# RelE/ParE family toxin: antibody Fv replacements at the helical face

## Sequences

The target is a type II toxin-antitoxin system toxin of the RelE/ParE family, from Alphaproteobacteria. The binder is an antibody Fv, made of a VH and a VL chain.

Target: MKVRFSRQARADLAEITAVISRDNPRRAETYTDELEAACTGLSDTPEAFQVFRRRNGQEIRRRPYGNYVILYRINGRHVDILRIIHGARNYQRLFPPPA

Starting binder: VH: QVQLQQSRAELARPGASVKMSCKASGYTLNDRSIQWVKQRPGQALEWIGYIYPKYGVSKNNQKFKDKATLTADKSSSTAYMQLSSLTSDDSAVYYCARFRVRGGYWGQGTTLTVSS VL: DIVLTQSPAILSVTPGDSVSLSCRASQSVRAVLHWYQQRSHESPRLLITYASRSASGIPSRFSGNGSGTDFTLNINSVETEDFGMYFCQQNYTDIDTFGGGTKLEIK

Predicted complex (target, then binder):
């Protein structure tokens, strides 16, 4: 099973890196690497984490990592990383229930 | 394609200093570190320290705090390491590297020979 | 500082053998441990990152496992190009450390 990052997930990682780098470039580098490894590690255990949202036969799952959450889905032979966002944000608004 | 090109081999006398370079090509240096590693012949890798050229932030392994000084020139995408008060124990190959960036990049190494 | 102890120091094998290399940390590094290969007269090459993640372009005969303090690199069916040195590295703390290495040599 292979892991793919969405455009927005890549932008999320870049933003996290930039924010942390202002105060601690070492921690920004190591933390971003840890987040990326947590994402790619989902290829081994894609169903290990809770379903956050169900829509039209699709399941969006969430993996917590520190103060962040990884939002992803299983799409055939792939794990798609949708977003990587701070756990304090109301990310439920990004994935509203079906109309 | 990113490459790390290190300066040529150095021959020095005990007590001298040398300054070696590590130039990144293919991309400008940004917010990733340049790492420095020592390896004596047939020996393990020893981590010397890192530098963030964009931020001017560096840290040395305590073992090397009085031995190695790490600097960088952001405009030329070049990191530098100066070794001071050389002894025969400083004879080694010195690598620069970027760990885990697109599978990791290591320079070709700079050999330092310290002899009387 | 976190000390990484690799064993055995030397491992003599015949091509086609399967082997396991050990790396033990003096305190937990969780999964923040990486494996490198170094052939004679070459720069090191990343094999495994975060204990078990293959680096890009690494043959599937290389695999890693472990967490905390005990880590293993496995090489299934050793090939002639696999002979050389193997190092583990941790960067869990602000100080990186490398293990002493395991030399994989032909029997």
């Amino acid at each position: 099973m292979k892991v793919r990052f969405s455009r927005q997930a890549r932008a999320d990682l870049a933003e996290i890196t930039a924010v942390i780098s202002r105060d601690n470039p070492r921690r920004a580098e190591t933390y971003t690497d840890e987040l990326e490894a947590a994402c790619t590690g989902l290829s081994d255990t894609p169903e290990a984490f809770q379903v956050f949202r169900r829509r039209n036969g699709q399941e969006i799952r969430r993996r917590p990592y520190g103060n962040y959450v990884i939002l992803y889905r299983i799409n055939g032979r792939h794990v798609d990383i949708l977003r990587i966002i701070h756990g304090a944000r109301n990310y439920q608004r990004l994935f509203p229930p079906p109309a | 394609q990113v490459q790390l090109q290190q300066s040529r081999a150095e021959l020095a006398r005990p007590g001298a200093s040398v300054k070696m370079s590590c130039k990144a090509s293919g991309y400008t240096l940004n917010d990733r570190s340049i790492q420095w590693v020592k390896q004596r012949p047939g020996q393990a890798l020893e981590w010397i320290g890192y530098i963030y050229p964009k931020y001017g932030v560096s840290k040395n392994n305590q073992k090397f705090k009085d031995k190695a000084t790490l600097t960088a020139d952001k405009s030329s995408s070049t990191a530098y390491m100066q070794l001071s008060s050389l002894t025969s124990d400083d004879s080694a190959v010195y690598y620069c590297a970027r760990f885990r960036v697109r599978g990791g990049y290591w320079g070709q190494g700079t050999t330092l020979t310290v002899s009387s | 500082d976190i000390v990484l102890t690799q064993s055995p120091a030397i491992l003599s094998v015949t091509p086609g053998d399967s082997v396991s290399l050990s790396c033990r940390a003096s305190q937990s590094v969780r999964a923040v441990l990486h494996w490198y290969q170094q052939r004679s007269h070459e720069s090191p090459r990343l094999l495994i990152t975060y204990a078990s993640r293959s680096a890009s372009g690494i043959p599937s005969r290389f695999s890693g496992n472990g967490s905390g303090t005990d880590f293993t690199l496995n090489i299934n069916s050793v090939e002639t190009e696999d002979f050389g040195m193997y190092f583990c590295q941790q960067n869990y703390t602000d100080i990186d450390t490398f293990g002493g290495g395991t030399k994989l040599e032909i029997k």

Residues are numbered sequentially along each chain as shown, not by an antibody scheme.

## The site

All structures and effects on this page are computed from modelled interfaces; none is measured, and whether any of these designs really binds is unknown.

The binder sits mostly on helical target surface. This patch mixes acidic residues (Glu29, Asp33, Glu34, Glu36, Asp44) with basic ones (Arg26, Arg27) and has small or weakly polar ground around Pro25, Ala37, Thr40 and Gly41.

In the starting model, VH covers the Pro25 to Asp33 side. VH Arg32 forms salt bridges with target Glu29 and Asp33, VH Ser33 hydrogen-bonds to Glu29, and the tyrosines VH Tyr50, Tyr52 and Tyr55 lie over Ser21, Pro25, Arg26 and Glu29. VL covers the other side: VL Tyr50 rests against Asp33, Glu34 and Ala37, VL Arg53 reaches toward Asp44, and VL Asp96 pairs with Arg26.

Each variant is compared with the parent sequence, meaning the best design so far. Replacements are kept only when the variant is predicted to be better.

## VL Arg53Leu

Per the model, VL Arg53Leu probably enhances recognition of the target, by a plain margin. It becomes part of the parent sequence.

Position 53 is in CDR-L2. The arginine has a salt bridge with target Asp44, hydrogen bonds to Ser43 and the backbone of Thr40, and contact with Gly41. The leucine gives all of that up and sits against Ala37 and Thr40 instead. Nearby, VL Val32 gains contact with Glu34, while VH Tyr55 loses Ser21 and the backbone of VL Thr93 loses its hydrogen bond to Arg26. A likely reason for the gain is that a nonpolar side chain suits the small, nonpolar Ala37 better than a long charged one.

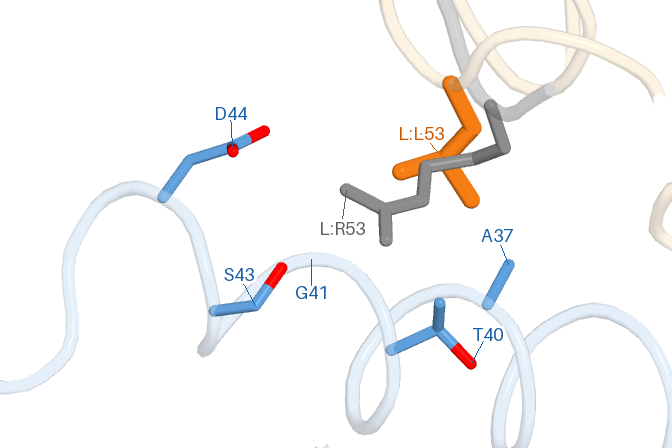
VL Arg53Leu, with the old side chain in gray, the new one in orange and target residues Ala37, Thr40, Gly41, Ser43 and Asp44 in blue. Here and below, any dashes link polar atoms that lie close in one sampled model; some don't hold up in repeat predictions, and the text doesn't count them.

## VL Tyr92Phe

When you put VL Tyr92Phe into the binder, predicted affinity for the target holds. The parent sequence stays as it is.

Position 92 is in CDR-L3, and neither the tyrosine nor the phenylalanine makes a lasting contact with the target. The replacement removes only a hydroxyl, so a small effect is unsurprising. VL Arg30 does pick up a salt bridge with target Glu34 in this model, but with no predicted benefit overall.

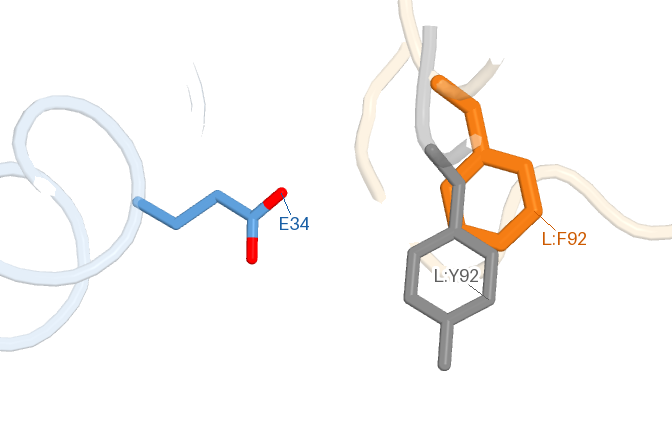
VL Tyr92Phe, shown with target residue Glu34.

## VH Arg32Gln

Carrying VH Arg32Gln, the binder is predicted to be impaired in binding relative to the parent sequence, by a plain margin. The arginine stays.

VH Arg32, in CDR-H1, lies against target Glu29 and forms salt bridges with Glu29 and Asp33. Glutamine keeps only a marginal touch on Glu29, and VH Val101 loses its contact with Glu36. Glutamine is polar but uncharged, so the probable cost is the loss of a positive charge facing two acidic residues.

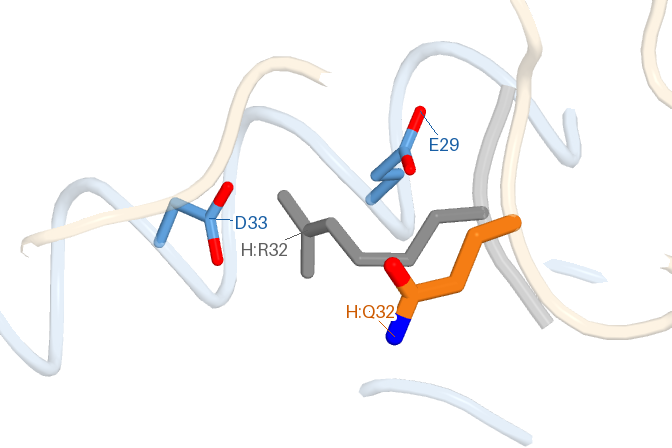
VH Arg32Gln, shown with target residues Glu29 and Asp33.

## VH Arg32Val with VH Tyr52Trp

Within the binder, the combined VH Arg32Val and VH Tyr52Trp change is predicted to decrease affinity for the target, and by a large margin. Neither replacement is kept.

In the parent sequence, VH Arg32 holds its salt bridges to Glu29 and Asp33. VH Tyr52, in CDR-H2, contacts Pro25, Arg26 and Glu29, with hydrogen bonds to Glu29 and to the backbone of Pro25. The model cannot place this variant reliably, so there are no new contacts to read. Valine cannot supply the charge of Arg32, which may contribute, but the pair does not show how much of the loss belongs to tryptophan.

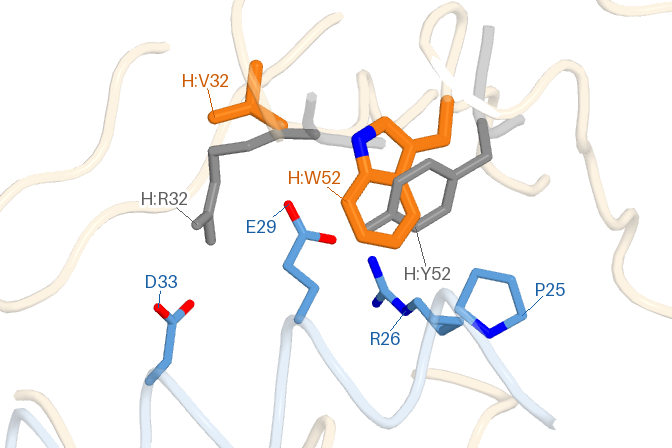
VH Arg32Val and VH Tyr52Trp, shown with target residues Pro25, Arg26, Glu29 and Asp33.

## VH Tyr50Met with VL Leu53Ser

Per the model, VH Tyr50Met together with VL Leu53Ser probably impairs recognition of the target, severely. The parent sequence is unchanged.

VH Tyr50, in CDR-H2, rests on target Arg26, while VL Leu53 sits against Ala37 and Thr40. Here too the variant has no dependable predicted placement, so its contacts cannot explain the result. The pair removes an aromatic ring from one side of the interface and a nonpolar side chain from the other. Either loss could matter, and the variant does not separate them.

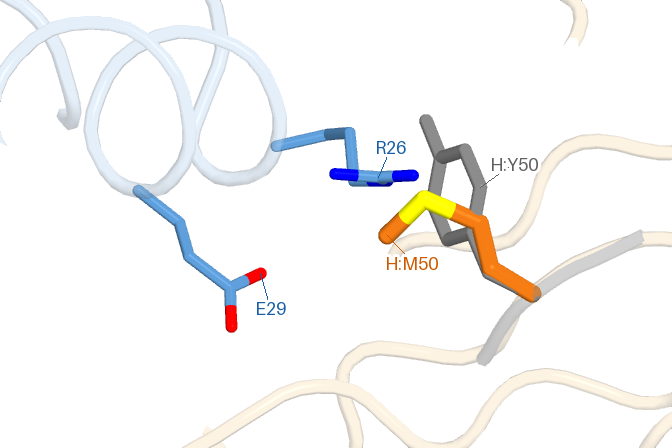
VH Tyr50Met, laid onto the pose of the earlier design, with target residues Arg26 and Glu29.

## VH Tyr55Phe

When you put VH Tyr55Phe into the binder, predicted affinity for the target holds. The tyrosine remains in the parent sequence.

Position 55 is in CDR-H2, at the Pro25 edge of the site. Tyrosine and phenylalanine both rest on Pro25, and the only loss noted is elsewhere, where VH Tyr52 no longer lies against Glu29. The shared aromatic ring probably does most of the work at this position.

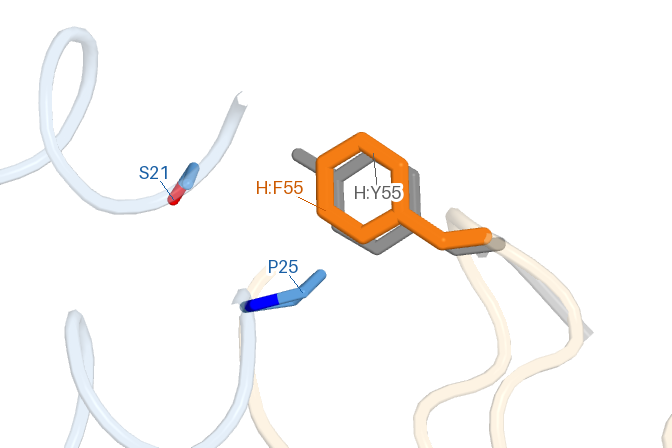
VH Tyr55Phe, shown with target residues Ser21 and Pro25.

## VH Tyr52Asn with VL Leu53Ile

Carrying VH Tyr52Asn and VL Leu53Ile, the binder is predicted to be impaired in binding relative to the parent sequence, by a plain margin. Neither replacement goes forward.

VH Asn52 keeps a hydrogen bond to target Glu29 but loses the tyrosine's contact with Pro25 and Arg26. VL Ile53 still covers Ala37 and Thr40, and adds Gly41. The contacts therefore point toward the loss of the aromatic ring at VH 52 as the likelier cause, though the two replacements are not tested apart.

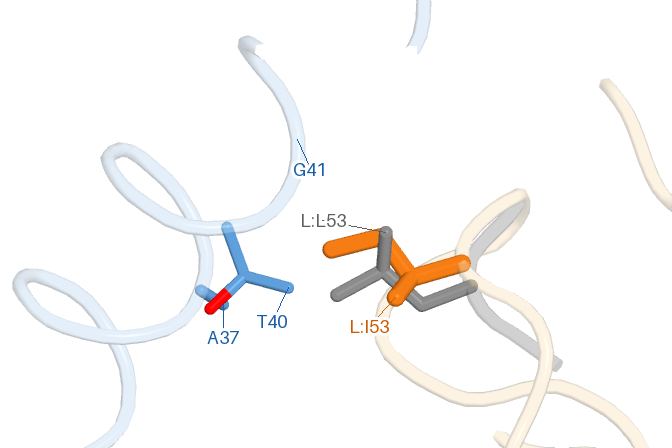
VL Leu53Ile, shown with target residues Ala37, Thr40 and Gly41.

## VH Phe99Tyr

Within the binder, the VH Phe99Tyr change is not predicted to alter affinity for the target. The phenylalanine stays.

Position 99 is in CDR-H3, and either side chain comes only marginally near target Glu29. VL Asp94 gains a salt bridge with Arg26, yet the prediction does not improve. With so little contact at position 99, an added hydroxyl has little to act on.

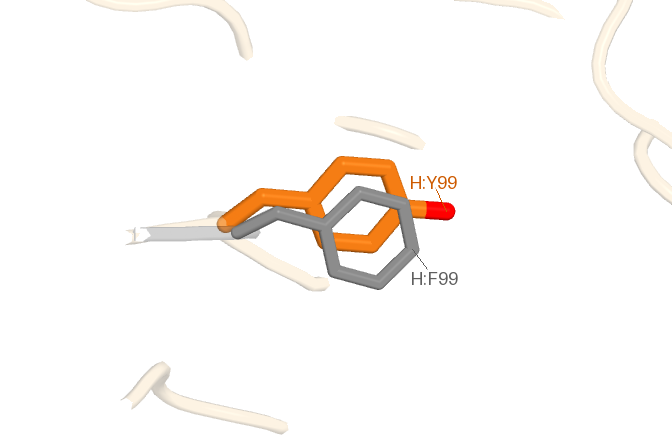
VH Phe99Tyr, with no target residue close enough to be drawn.

## VH Gln35Asp

Per the model, VH Gln35Asp probably impairs recognition of the target, by a large margin. Glutamine is retained.

VH Gln35, in CDR-H1, has only slight contact with target Arg26. Aspartate gains a salt bridge with that arginine, which looks favorable on its own. Around it, VH Arg100 moves against Thr30 and Asp33 but brings its positive charge close to that of Arg26, and VH Val101 loses Glu36. These contacts do not account for so large a drop.

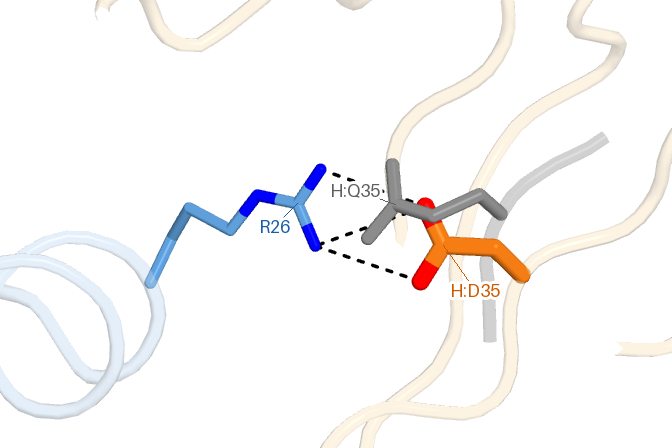
VH Gln35Asp, shown with target residue Arg26.

## VL Arg30Ile

When you put VL Arg30Ile into the binder, predicted affinity for the target holds. The parent sequence keeps its arginine.

Position 30 is in CDR-L1. The arginine makes no lasting contact with the target in this parent, and the isoleucine only grazes Tyr65. Exchanging a charged side chain for a nonpolar one probably matters little where neither is engaged.

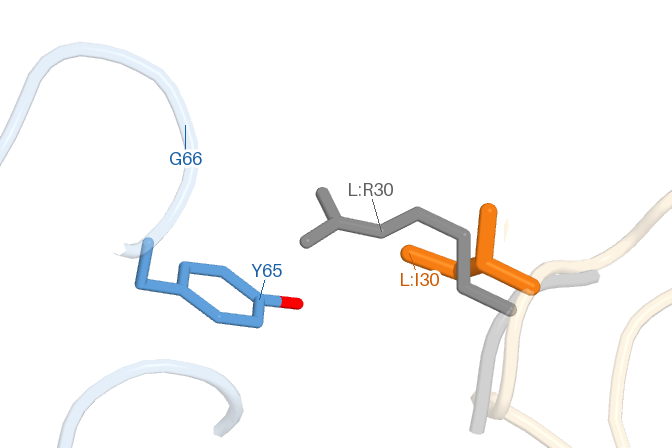
VL Arg30Ile, shown with target residues Tyr65 and Gly66.

## VL Arg30Leu

Carrying VL Arg30Leu, the binder is predicted to be unchanged in binding relative to the parent sequence. Arginine stays in place.

Leucine, like the arginine before it, has no lasting contact with the target. The result matches that of isoleucine and suggests that this position is tolerant in this parent.

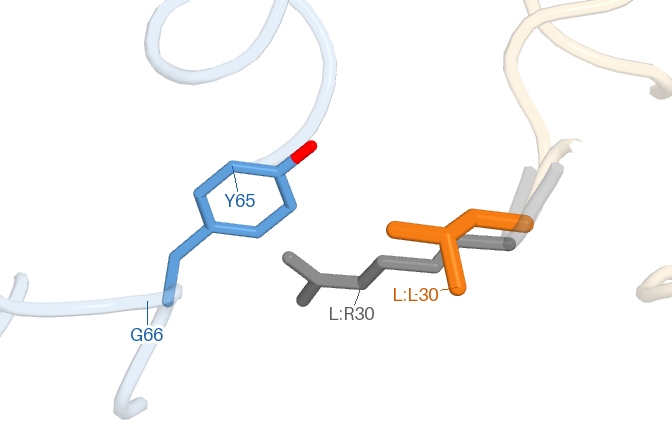
VL Arg30Leu, shown with target residues Tyr65 and Gly66.

## VH Tyr52Phe

Within the binder, the VH Tyr52Phe change is predicted to increase affinity for the target, by a plain margin. Phenylalanine enters the parent sequence.

The tyrosine's hydrogen bonds to Glu29 and to the backbone of Pro25 disappear, while contact with Pro25, Arg26 and Glu29 remains. This suggests that the aromatic ring matters more here than the hydroxyl. It also fits the poorer prediction for the pair containing asparagine, which has no ring.

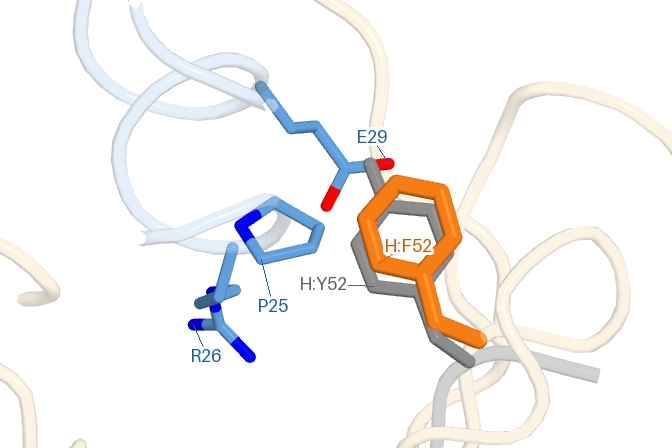
VH Tyr52Phe, shown with target residues Pro25, Arg26 and Glu29.

## VH Ser33Tyr

Per the model, VH Ser33Tyr probably impairs recognition of the target, by a plain margin. Serine stays.

VH Ser33, in CDR-H1, hydrogen-bonds to target Glu29 through both its side chain and its backbone. Tyrosine loses both bonds and lies against Arg26, Glu29 and Thr30 instead. VL Asp94 also gains a salt bridge and a backbone hydrogen bond to Arg26. The extra contact does not compensate in the prediction, perhaps because a small polar residue suits this spot beside Glu29 better than a bulky one.

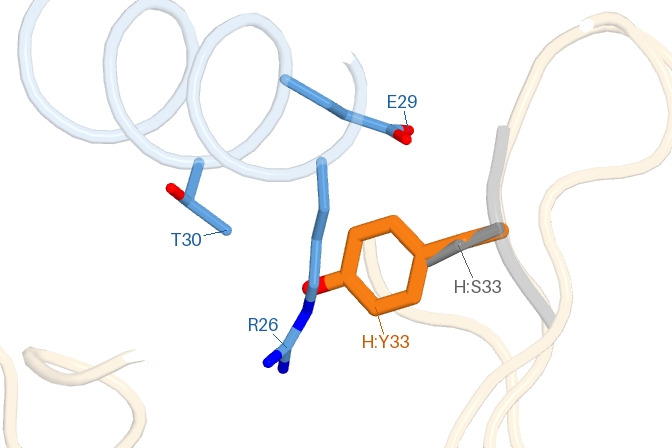
VH Ser33Tyr, shown with target residues Arg26, Glu29 and Thr30.

## VL Tyr50Asn

When you put VL Tyr50Asn into the binder, predicted affinity for the target falls, and by a large margin. The tyrosine is kept.

VL Tyr50, in CDR-L2, spans target Asp33, Glu34 and Ala37. Asparagine reaches only Ala37. The likely reason is size: the smaller side chain leaves much of this surface uncovered.

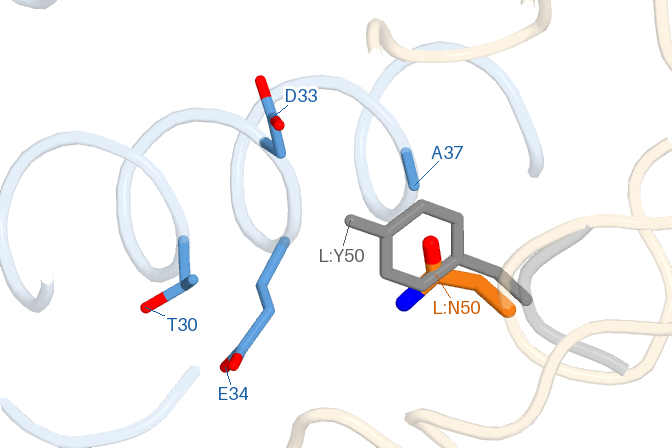
VL Tyr50Asn, shown with target residues Thr30, Asp33, Glu34 and Ala37.

## VH Val101Gly

Carrying VH Val101Gly, the binder is predicted to be unchanged in binding relative to the parent sequence. Valine remains.

VH Val101, in CDR-H3, touches Asp33, Glu36 and Ala37. Glycine has no side chain to replace those contacts, and VH Arg102 also loses Thr40. The contacts alone would suggest a cost, and they do not explain why none is predicted.

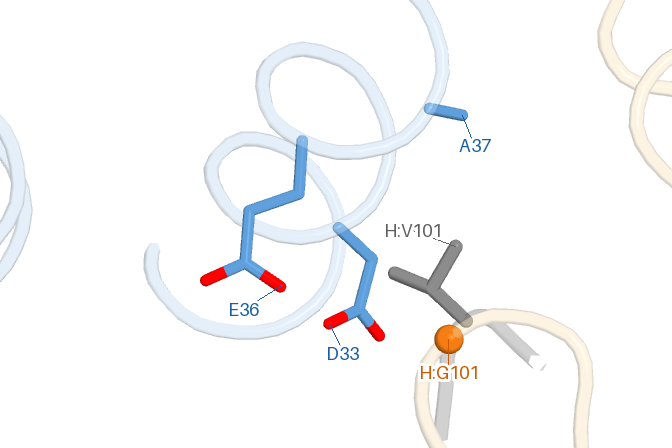
VH Val101Gly, shown with target residues Asp33, Glu36 and Ala37.

## VH Tyr55Phe, beside VH Phe52

Within the binder, the VH Tyr55Phe change is not predicted to alter affinity for the target. The parent sequence keeps Tyr55.

This is the earlier replacement made in a newer parent. Here the tyrosine hydrogen-bonds to target Ser21 and lies over Ser21 and Pro25, while phenylalanine keeps only Pro25. The hydroxyl again appears dispensable, and contact with Pro25 is what both versions share.

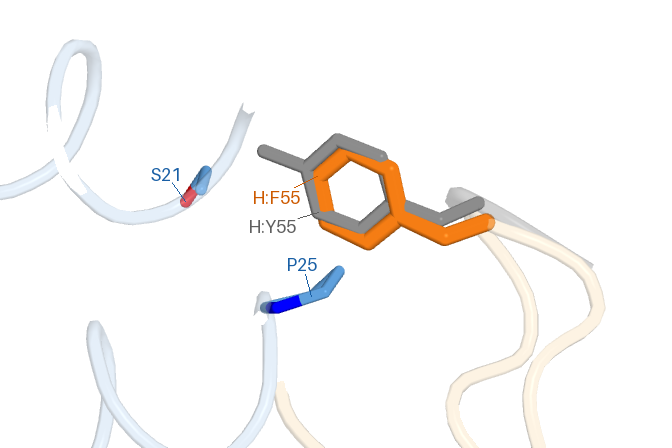
VH Tyr55Phe in the newer parent, shown with target residues Ser21 and Pro25.

## VH Phe99Arg with VL Tyr92Gly

Per the model, VH Phe99Arg together with VL Tyr92Gly probably enhances recognition of the target, by a plain margin. Both replacements enter the parent sequence.

Neither original side chain has a lasting contact with the target. VH Arg99 comes near target Arg26, a pairing of like charges that should not help, and VL Gly92 makes no contact. Elsewhere, VL Arg30 gains a salt bridge with Glu34 but also approaches the like-charged Arg27. VL Tyr92Phe brought the same salt bridge without a predicted gain, so that bridge is not a sufficient explanation. The contacts leave the improvement unexplained, and the pair does not show which replacement matters.

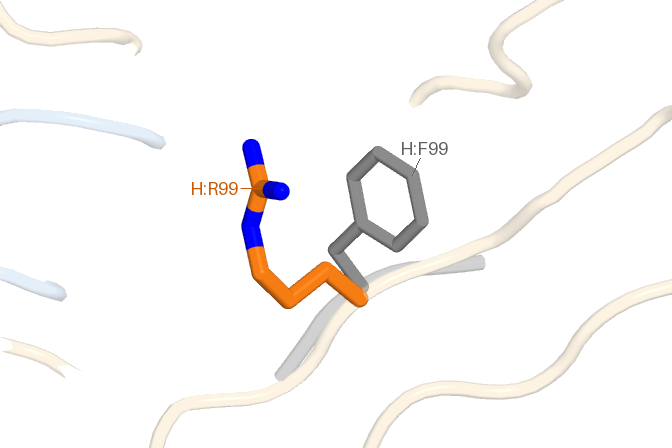
VH Phe99Arg, with no target residue close enough to be drawn.

## Final design

The last parent sequence is the best design overall, and it is predicted to be far better than the start. It carries VL Arg53Leu, VH Tyr52Phe, VH Phe99Arg and VL Tyr92Gly.

Final binder: VH: QVQLQQSRAELARPGASVKMSCKASGYTLNDRSIQWVKQRPGQALEWIGYIFPKYGVSKNNQKFKDKATLTADKSSSTAYMQLSSLTSDDSAVYYCARRRVRGGYWGQGTTLTVSS VL: DIVLTQSPAILSVTPGDSVSLSCRASQSVRAVLHWYQQRSHESPRLLITYASLSASGIPSRFSGNGSGTDFTLNINSVETEDFGMYFCQQNGTDIDTFGGGTKLEIK

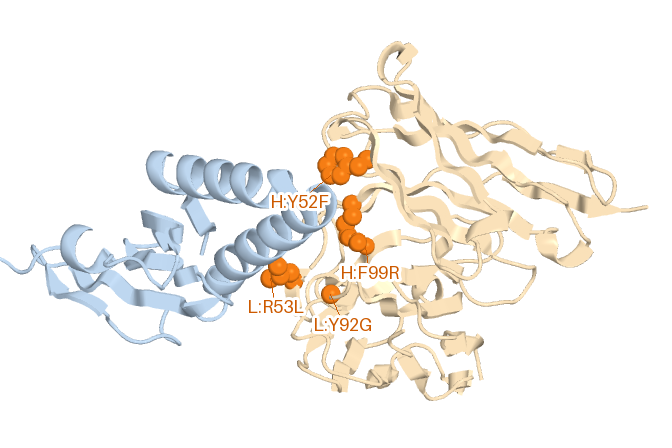
The whole final complex, with the target in pale blue, the binder in pale orange and the side chains that differ from the start as orange spheres.

## What this target wants from a binder

The predictions favor a positive charge at VH 32, facing target Glu29 and Asp33, and a small polar residue at VH 33, beside Glu29. Glutamine at the first position and tyrosine at the second are both predicted to weaken binding.

Over Pro25 and Arg26, they favor aromatic rings. Phenylalanine is preferred to tyrosine at VH 52, and either serves at VH 55. VH Tyr50 also rests on Arg26, but its importance is less certain because its only replacement came with another.

On the VL side, a large aromatic residue at VL 50 covers Asp33, Glu34 and Ala37, and asparagine is a poor substitute. At VL 53, leucine is favored over arginine beside Ala37 and Thr40. Serine and isoleucine appeared there only in weaker pairs, so neither is judged on its own. VL Asp96 pairs with Arg26 in the final model, but it was never varied.

VL 30 tolerated nonpolar residues when its arginine was unengaged. That was not retested in the final design, where the arginine pairs with Glu34. VH 101 tolerates glycine despite the lost contacts. The benefit of VH Arg99 and VL Gly92 is known only for the two together.

The main things to avoid are losing the charge at VH 32, shrinking the side chain at VL 50 and placing an aspartate at VH 35. The last shows that a new salt bridge does not guarantee a better prediction.